# Nanobody mutations at the interface with a bacterial corrinoid adenosyltransferase

The target was a bacterial corrinoid adenosyltransferase.

Target sequence: MSKSSVYTKTGDQDETSLVSGTRKKKSDVRIDLYGEVDELNSHLGVLRTLIPNEKTLIHNPESTLVHLQHKLFDLGSMLACESDKWESYKLPVITIHSVQLLEDEIDKMDEILPKLKNFILPGGSRAGAYSHVLRTVSRRCERKLVEFHELGHKIPENSLELLNRMSDYFFILSRYLNFAESESETIWEKGH

Starting nanobody, numbered sequentially along the chain: QVQLQESGGGLVQPGGSLRLSCAASGRTFSFYIMGWFRQAPGKGREFVASIRRSGSRTDYTDSVKGRFTISRDNAKNTMYLQMNNLKPEDTATYYCARAQEYYPLNSDEFVSHWGQGTQVTVSS

Co-folded model of the target and the binder:
Amino acid sequence: MSKSSVYTKTGDQDETSLVSGTRKKKSDVRIDLYGEVDELNSHLGVLRTLIPNEKTLIHNPESTLVHLQHKLFDLGSMLACESDKWESYKLPVITIHSVQLLEDEIDKMDEILPKLKNFILPGGSRAGAYSHVLRTVSRRCERKLVEFHELGHKIPENSLELLNRMSDYFFILSRYLNFAESESETIWEKGH
Amino acid sequence: QVQLQESGGGLVQPGGSLRLSCAASGRTFSFYIMGWFRQAPGKGREFVASIRRSGSRTDYTDSVKGRFTISRDNAKNTMYLQMNNLKPEDTATYYCARAQEYYPLNSDEFVSHWGQGTQVTVSS
Repeated sequence: MSKSSVYTKTGDQDETSLVSGTRKKKSDVRIDLYGEVDELNSHLGVLRTLIPNEKTLIHNPESTLVHLQHKLFDLGSMLACESDKWESYKLPVITIHSVQLLEDEIDKMDEILPKLKNFILPGGSRAGAYSHVLRTVSRRCERKLVEFHELGHKIPENSLELLNRMSDYFFILSRYLNFAESESETIWEKGH
Repeated sequence: QVQLQESGGGLVQPGGSLRLSCAASGRTFSFYIMGWFRQAPGKGREFVASIRRSGSRTDYTDSVKGRFTISRDNAKNTMYLQMNNLKPEDTATYYCARAQEYYPLNSDEFVSHWGQGTQVTVSS
């Protein structure tokens, strides 16, 4: 049984990077990406503490947010392990179902919300504003995953689509949470 | 920079069909909502159709519903517009459009990139 929750096995593998510049870059990119996914998942935890009383929400995001935390943990576990071991270690598979869930949630919230006619500034209620933080962190994770793939590493199936859809989800979720908390959205005034 | 190139336009009789294609450069095609706008002579550009990243959700302007079908093939970085039962009022220059990130293609204000346009002419 682990004695410390802050210790991770991926830290043990970083030592090989001290011998070769190529190995250092490869090890750094994997460790960096794992850390980005972990950070994103931590931000999700914070958002869940900011969501207003769930019993009063017409559309409750809690189960979707928990599902995403599980999928980010799954993604992290695959990224911490070389791809040729994914099947033999029986690591979780990210299915298209998670992407479809987000698309369905986006559609439900979009049906409730007024149509956008202008660009908006990120902000609003604490939960709405923090959803925008998650939007941008999701986008950063996606770019890091693309970089990892471009360096020749195999990435988990559906993982790019999932991260891309997460950023869309957090954009619309921010709008929904502002709407649910009666917070207005600030329209961007070009050149203000 | 992203380049969008349309093809497949032409002259067709009323009731005929055409299939437009839009080829996108770069590796980020699958990240964006894509769509078609059209511009008849002397008029502004108007929304025709849009398609979400996975292709799971499509939207159409009312005048083309049931006649036009938008689709995408993310592996080929290509979007399509199948146009059936064409009418003279469909005559326009058709433009491929990529949405501004996060925003829907419900107005031309939210278009981040335009193609060059391809002419569709429906004449009796």

No measurements entered this work; every structure and outcome was a computed prediction.

## The CDR3 tyrosines

The binder bearing Y102→R was predicted to engage the target far less tightly than the starting design, which remained the template (the best design so far). Binder Y102 had packed against target R135, S167, D168 and F171, whereas the arginine variant could not be placed on the target with confidence. Losing the ring and bringing a positive charge near target R135 probably outweighed any attraction to D168.

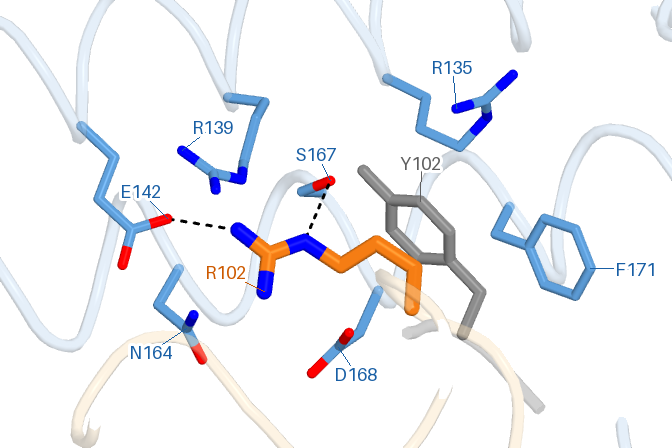
Y102→R near target R135, R139, D168 and F171, with the old side chain in gray, the new one in orange and target residues in blue. In every panel, a dashed line is a polar contact in that particular model; only those that persist from model to model count as bonds in the text.

The predicted change in binding for Y103→I was a large decrease, and the tyrosine was kept. It had lain against target L116, F119 and F171 and formed a hydrogen bond to the backbone of target I120. With isoleucine, no reliable binding geometry emerged. Hydrophobicity alone seemed insufficient here, since isoleucine lacks the reach, flat ring and hydroxyl of tyrosine.

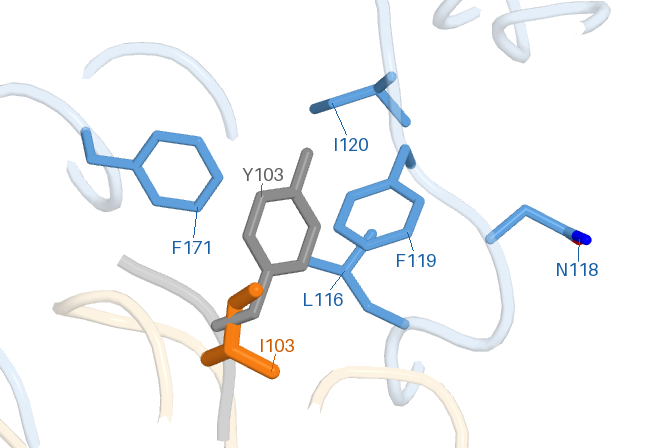
Y103→I, with the variant laid onto the earlier pose, beside target L116, F119, I120 and F171.

## CDR2 and CDR1 side chains

According to the model, S56→T moved binding neither up nor down appreciably, and the template was unchanged. The binder's serine had formed a hydrogen bond to target E103, while threonine made no lasting contact. That bond therefore appeared to contribute little.

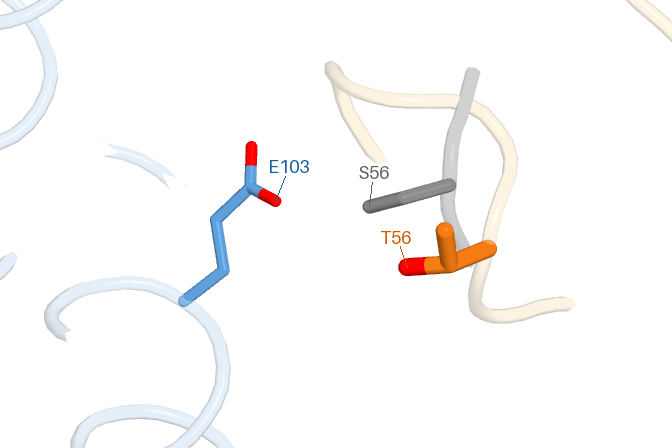
S56→T with target E103.

The modelled interface after Y32→H was plausibly as stable as before, and the mutation was not adopted. Neither side chain touched the target consistently at this stage, so the smaller, more polar ring had no evident interaction to lose or gain.

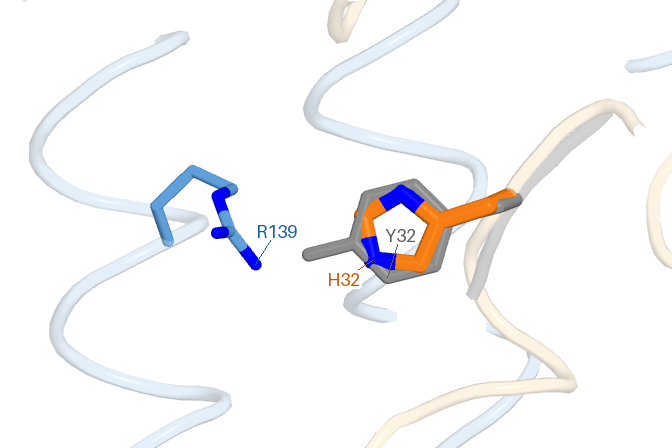
Y32→H with target R139.

For F31→N, the computed binding was essentially unaltered, so phenylalanine stayed. Binder F31 had rested against target E142, and asparagine rested against target N164 instead. This polar patch apparently had no particular need for an aromatic ring at position 31.

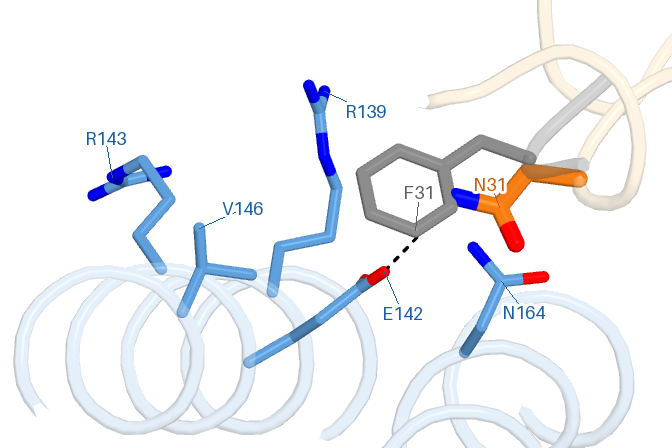
F31→N near target R139, E142, V146 and N164.

## CDR3 along the target loop

No appreciable effect on affinity was expected from F110→L, which was not carried forward. Binder F110 had covered target L116, K117, N118 and F119. Leucine gave up L116 but kept the rest, and binder S107 gained a hydrogen bond to the backbone of target K117. The smaller hydrophobic side chain seemed adequate, perhaps helped by that bond.

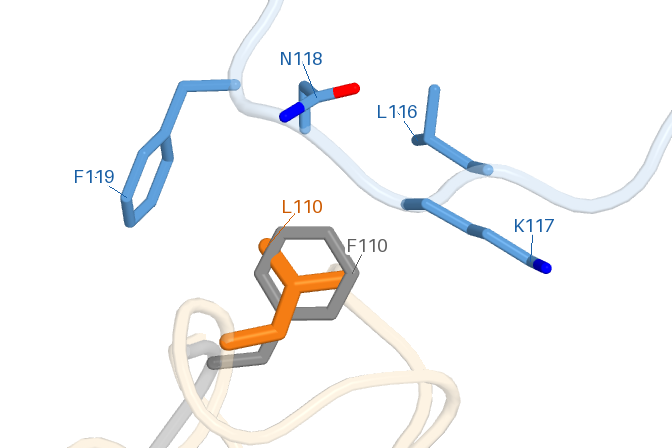
F110→L beside target L116, K117, N118 and F119.

The binder bearing E109→L was predicted to engage the target more tightly than the template and replaced it. The glutamate had only grazed target K117 and F119, without forming a salt bridge to the lysine. Leucine packed against F119, and a nonpolar side chain probably suited that ring better than a carboxylate, which is costly to shield from water.

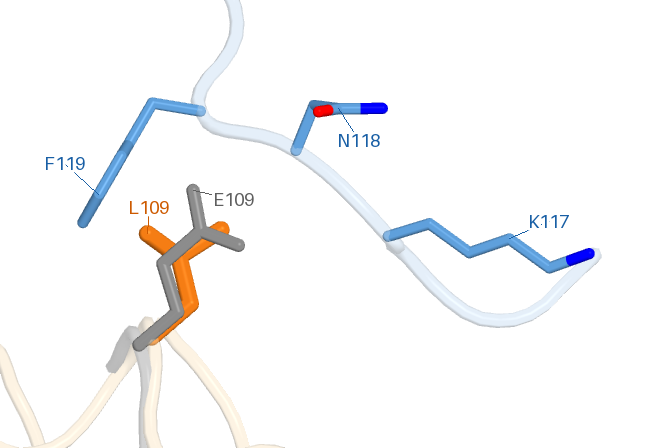
E109→L beside target K117, N118 and F119.

## CDR1 and CDR2 against the target helices

The predicted change in binding for F29→Y was an increase, and the mutation joined L109 in the template. Binder F29 had made no persistent contact. Tyrosine formed a hydrogen bond to target E142, packed against target E142, L160, E161 and N164, and made a backbone hydrogen bond with target R165.

Neighboring contacts changed too: binder R27 gained packing on target V146, and binder Y32 on target E103 and I106. Binder F31 lost a contact with target N164, while binder R53 lost its packing on target R165 and its salt bridge to D168. The added hydroxyl may have anchored the ring at E142 and so settled CDR1 against the helices.

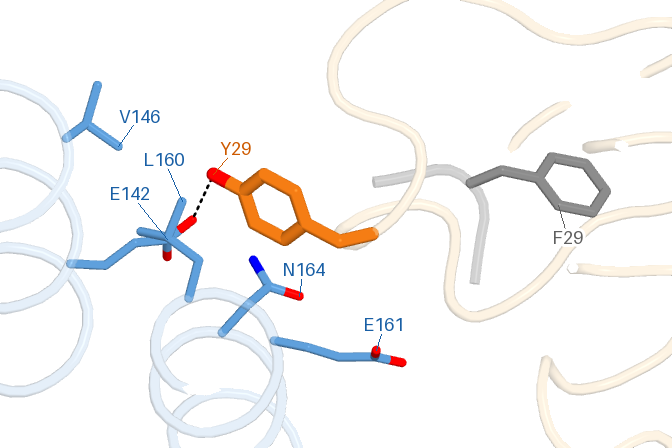
F29→Y, with the old binder laid onto the new pose, among target E142, V146, L160, E161 and N164.

In the model, R52→N moved binding sharply downward relative to the template, and arginine was retained. It had formed salt bridges with target D107 and D110, whereas the short, neutral asparagine held no stable contact. Binder Y29 also lost its hydrogen bond to target E142 and its packing on L160 and E161. New salt bridges from binder R53 to target D168 and binder R57 to target D107 did not compensate, suggesting that R52 helped position both CDR1 and CDR2.

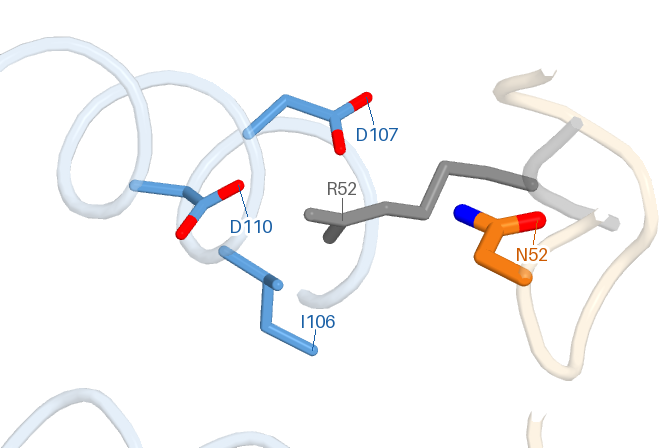
R52→N near target I106, D107 and D110.

The modelled interface after S54→R was plausibly much less stable, and the design was set aside. The binder's serine had only brushed target E103. Arginine formed a salt bridge with target E142 and packed on N164, but the binder shifted on the target. Binder Y29 lost its hold on target E142's carboxylate and on L160, and binder R27 left target V146, although binder F31, R53 and E101 gained contacts. The arginine appeared to compete with Y29 for the same site, so its salt bridge came at the cost of a better arrangement.

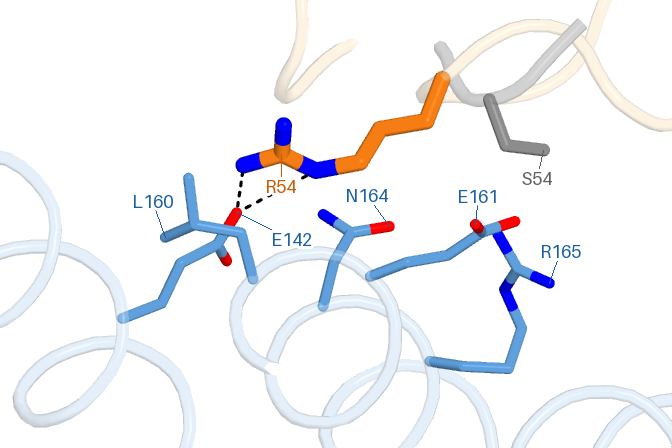
S54→R, with the old binder laid onto the new pose, near target E142, E161, N164 and R165.

## Positions across the CDR loops

For L109→Y, the computed binding was weaker, and leucine stayed in the template. Both side chains packed on target F119, so the larger ring found no new partner, while binder R53 lost its packing on target E161. The local contacts did not explain the decline, though tyrosine may have been too bulky or polar for the site.

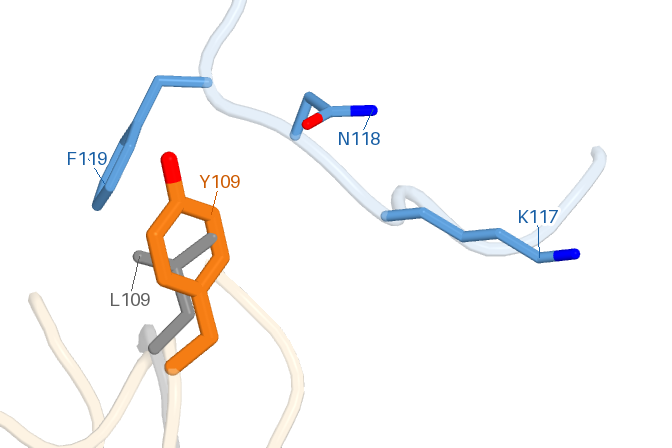
L109→Y beside target K117, N118 and F119.

The expected effect of D59→W on affinity was negligible, and it was not adopted. The binder's aspartate had made marginal contact with target K115, and tryptophan found no steady partner. Binder R52 and S54 gained polar contacts with target E103, while R52 lost target D110 and binder Y29 and R53 lost packing on target E161. These exchanges apparently balanced out.

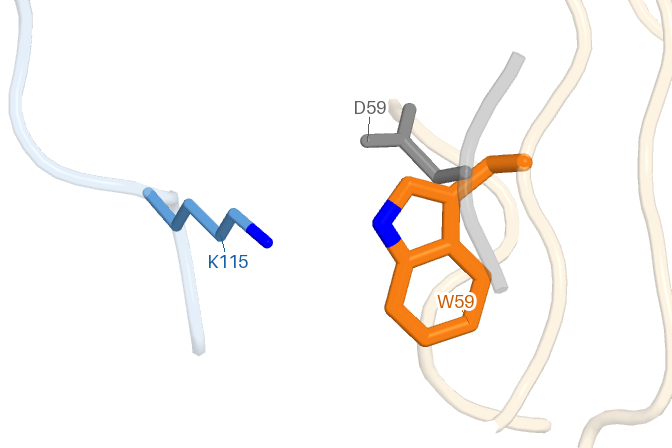
D59→W with target K115.

The binder bearing Y102→R, now built on the template containing Y29 and L109, was predicted to engage the target far less tightly than that template and was discarded. Tyrosine had packed on target R135, R139, S167 and F171. This time arginine could be placed, against target R135 and D168, but it lacked the F171 contact and brought its charge close to target R139. Binder Y32 also lost target I106, and binder R53 lost target E161. Both tests pointed to a site suited to an uncharged ring.

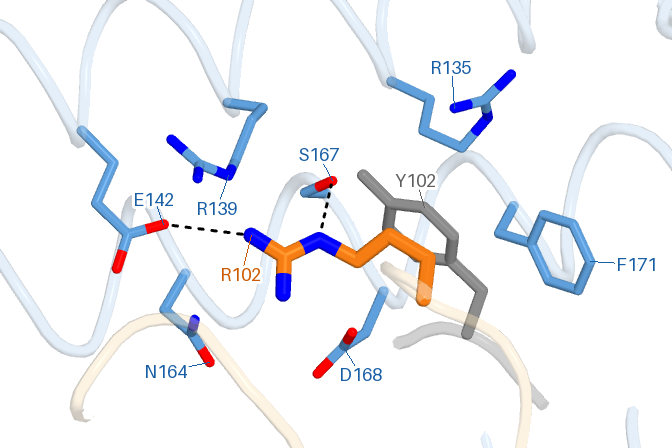
Y102→R near target R135, R139, S167, D168 and F171.

The predicted change in binding for R53→Y was an increase, and this design became the template. The binder's arginine had packed against target E161 and formed a salt bridge with it, but also lay near the like charge of target R165. Tyrosine packed on both residues. Binder S54 gained hydrogen bonds to target E103 and binder R57 a salt bridge to target E111, while binder R52 lost its bridge to target D110. Replacing repulsion with packing, together with these adjustments, probably outweighed the lost salt bridges.

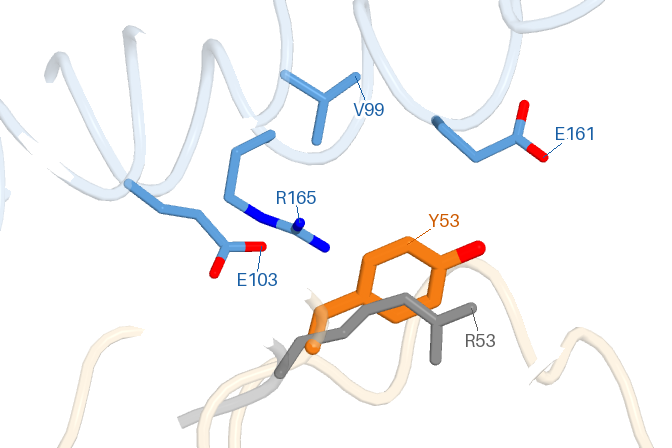
R53→Y among target V99, E103, E161 and R165.

According to the model, S30→L moved binding steeply downward from the template, so serine was kept. It had only skimmed target E142 and N164, and leucine likewise skimmed N164. The losses lay nearby: binder R27 gave up its packing on target V146 and its salt bridge to E150, and binder Y29 its packing on target E142. The larger side chain may have disturbed the seating of CDR1.

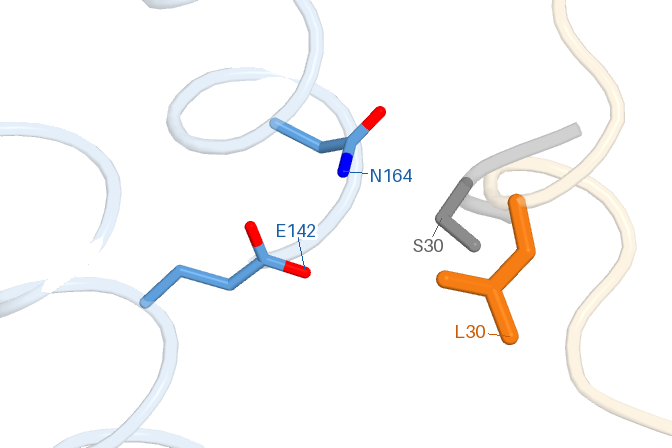
S30→L near target E142 and N164.

The modelled interface after L109→D was plausibly less stable, and the template was unchanged. Aspartate made only faint contact with target F119, where leucine had packed, and binder Q100 also lost its contact with that ring. Like the original glutamate, an acidic side chain seemed poorly matched to this hydrophobic spot.

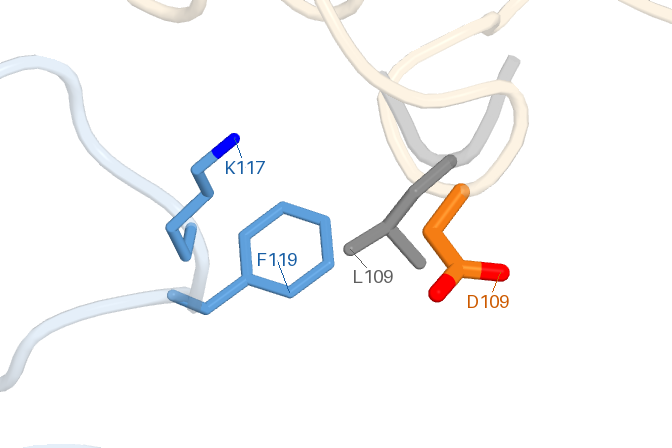
L109→D beside target K117 and F119.

## The resulting interface

The best design overall carried F29→Y + R53→Y + E109→L. It was predicted to bind far better than the starting nanobody, and its interface was modelled with confidence.

Final sequence: QVQLQESGGGLVQPGGSLRLSCAASGRTYSFYIMGWFRQAPGKGREFVASIRYSGSRTDYTDSVKGRFTISRDNAKNTMYLQMNNLKPEDTATYYCARAQEYYPLNSDLFVSHWGQGTQVTVSS

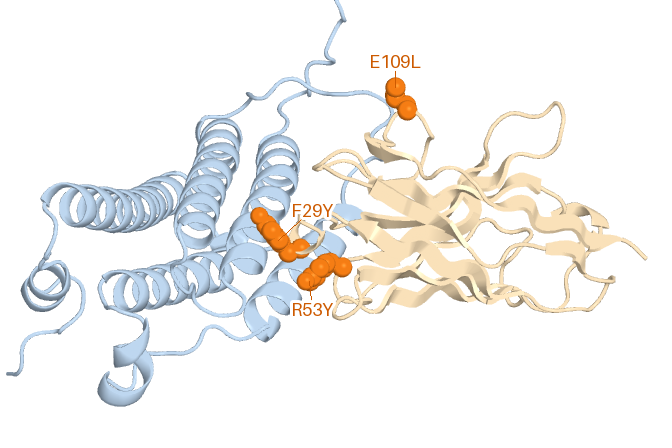
The whole final complex, with the target in pale blue, the binder in pale orange and the side chains that differ from the start as orange spheres.

The predictions favored tyrosine at binder positions 102 and 103, where the rings shared target F171 and made hydrogen bonds to target R139 and the I120 backbone, respectively. Along the target loop from L116 to F119, they favored leucine at binder position 109 and accepted phenylalanine or leucine at 110. On the helices, they favored binder Y29 for its ring and its hydrogen bond to target E142, an uncharged Y53 across target E161 and R165, and a long, positive R52 reaching target D107. Binder R27, R57 and E101 supplied further salt bridges, but were never mutated themselves.

The small serines at binder positions 30 and 54 were best left in place, since the larger replacements tested disrupted CDR1 contacts. Positions 31, 32, 56 and 59 tolerated the substitutions tried, although Y32 was tested before it joined the interface. The predictions argued against positive charges beside the target's arginines, acidic residues or tyrosine at position 109, and the loss of the ring at 103 or the arginine at 52.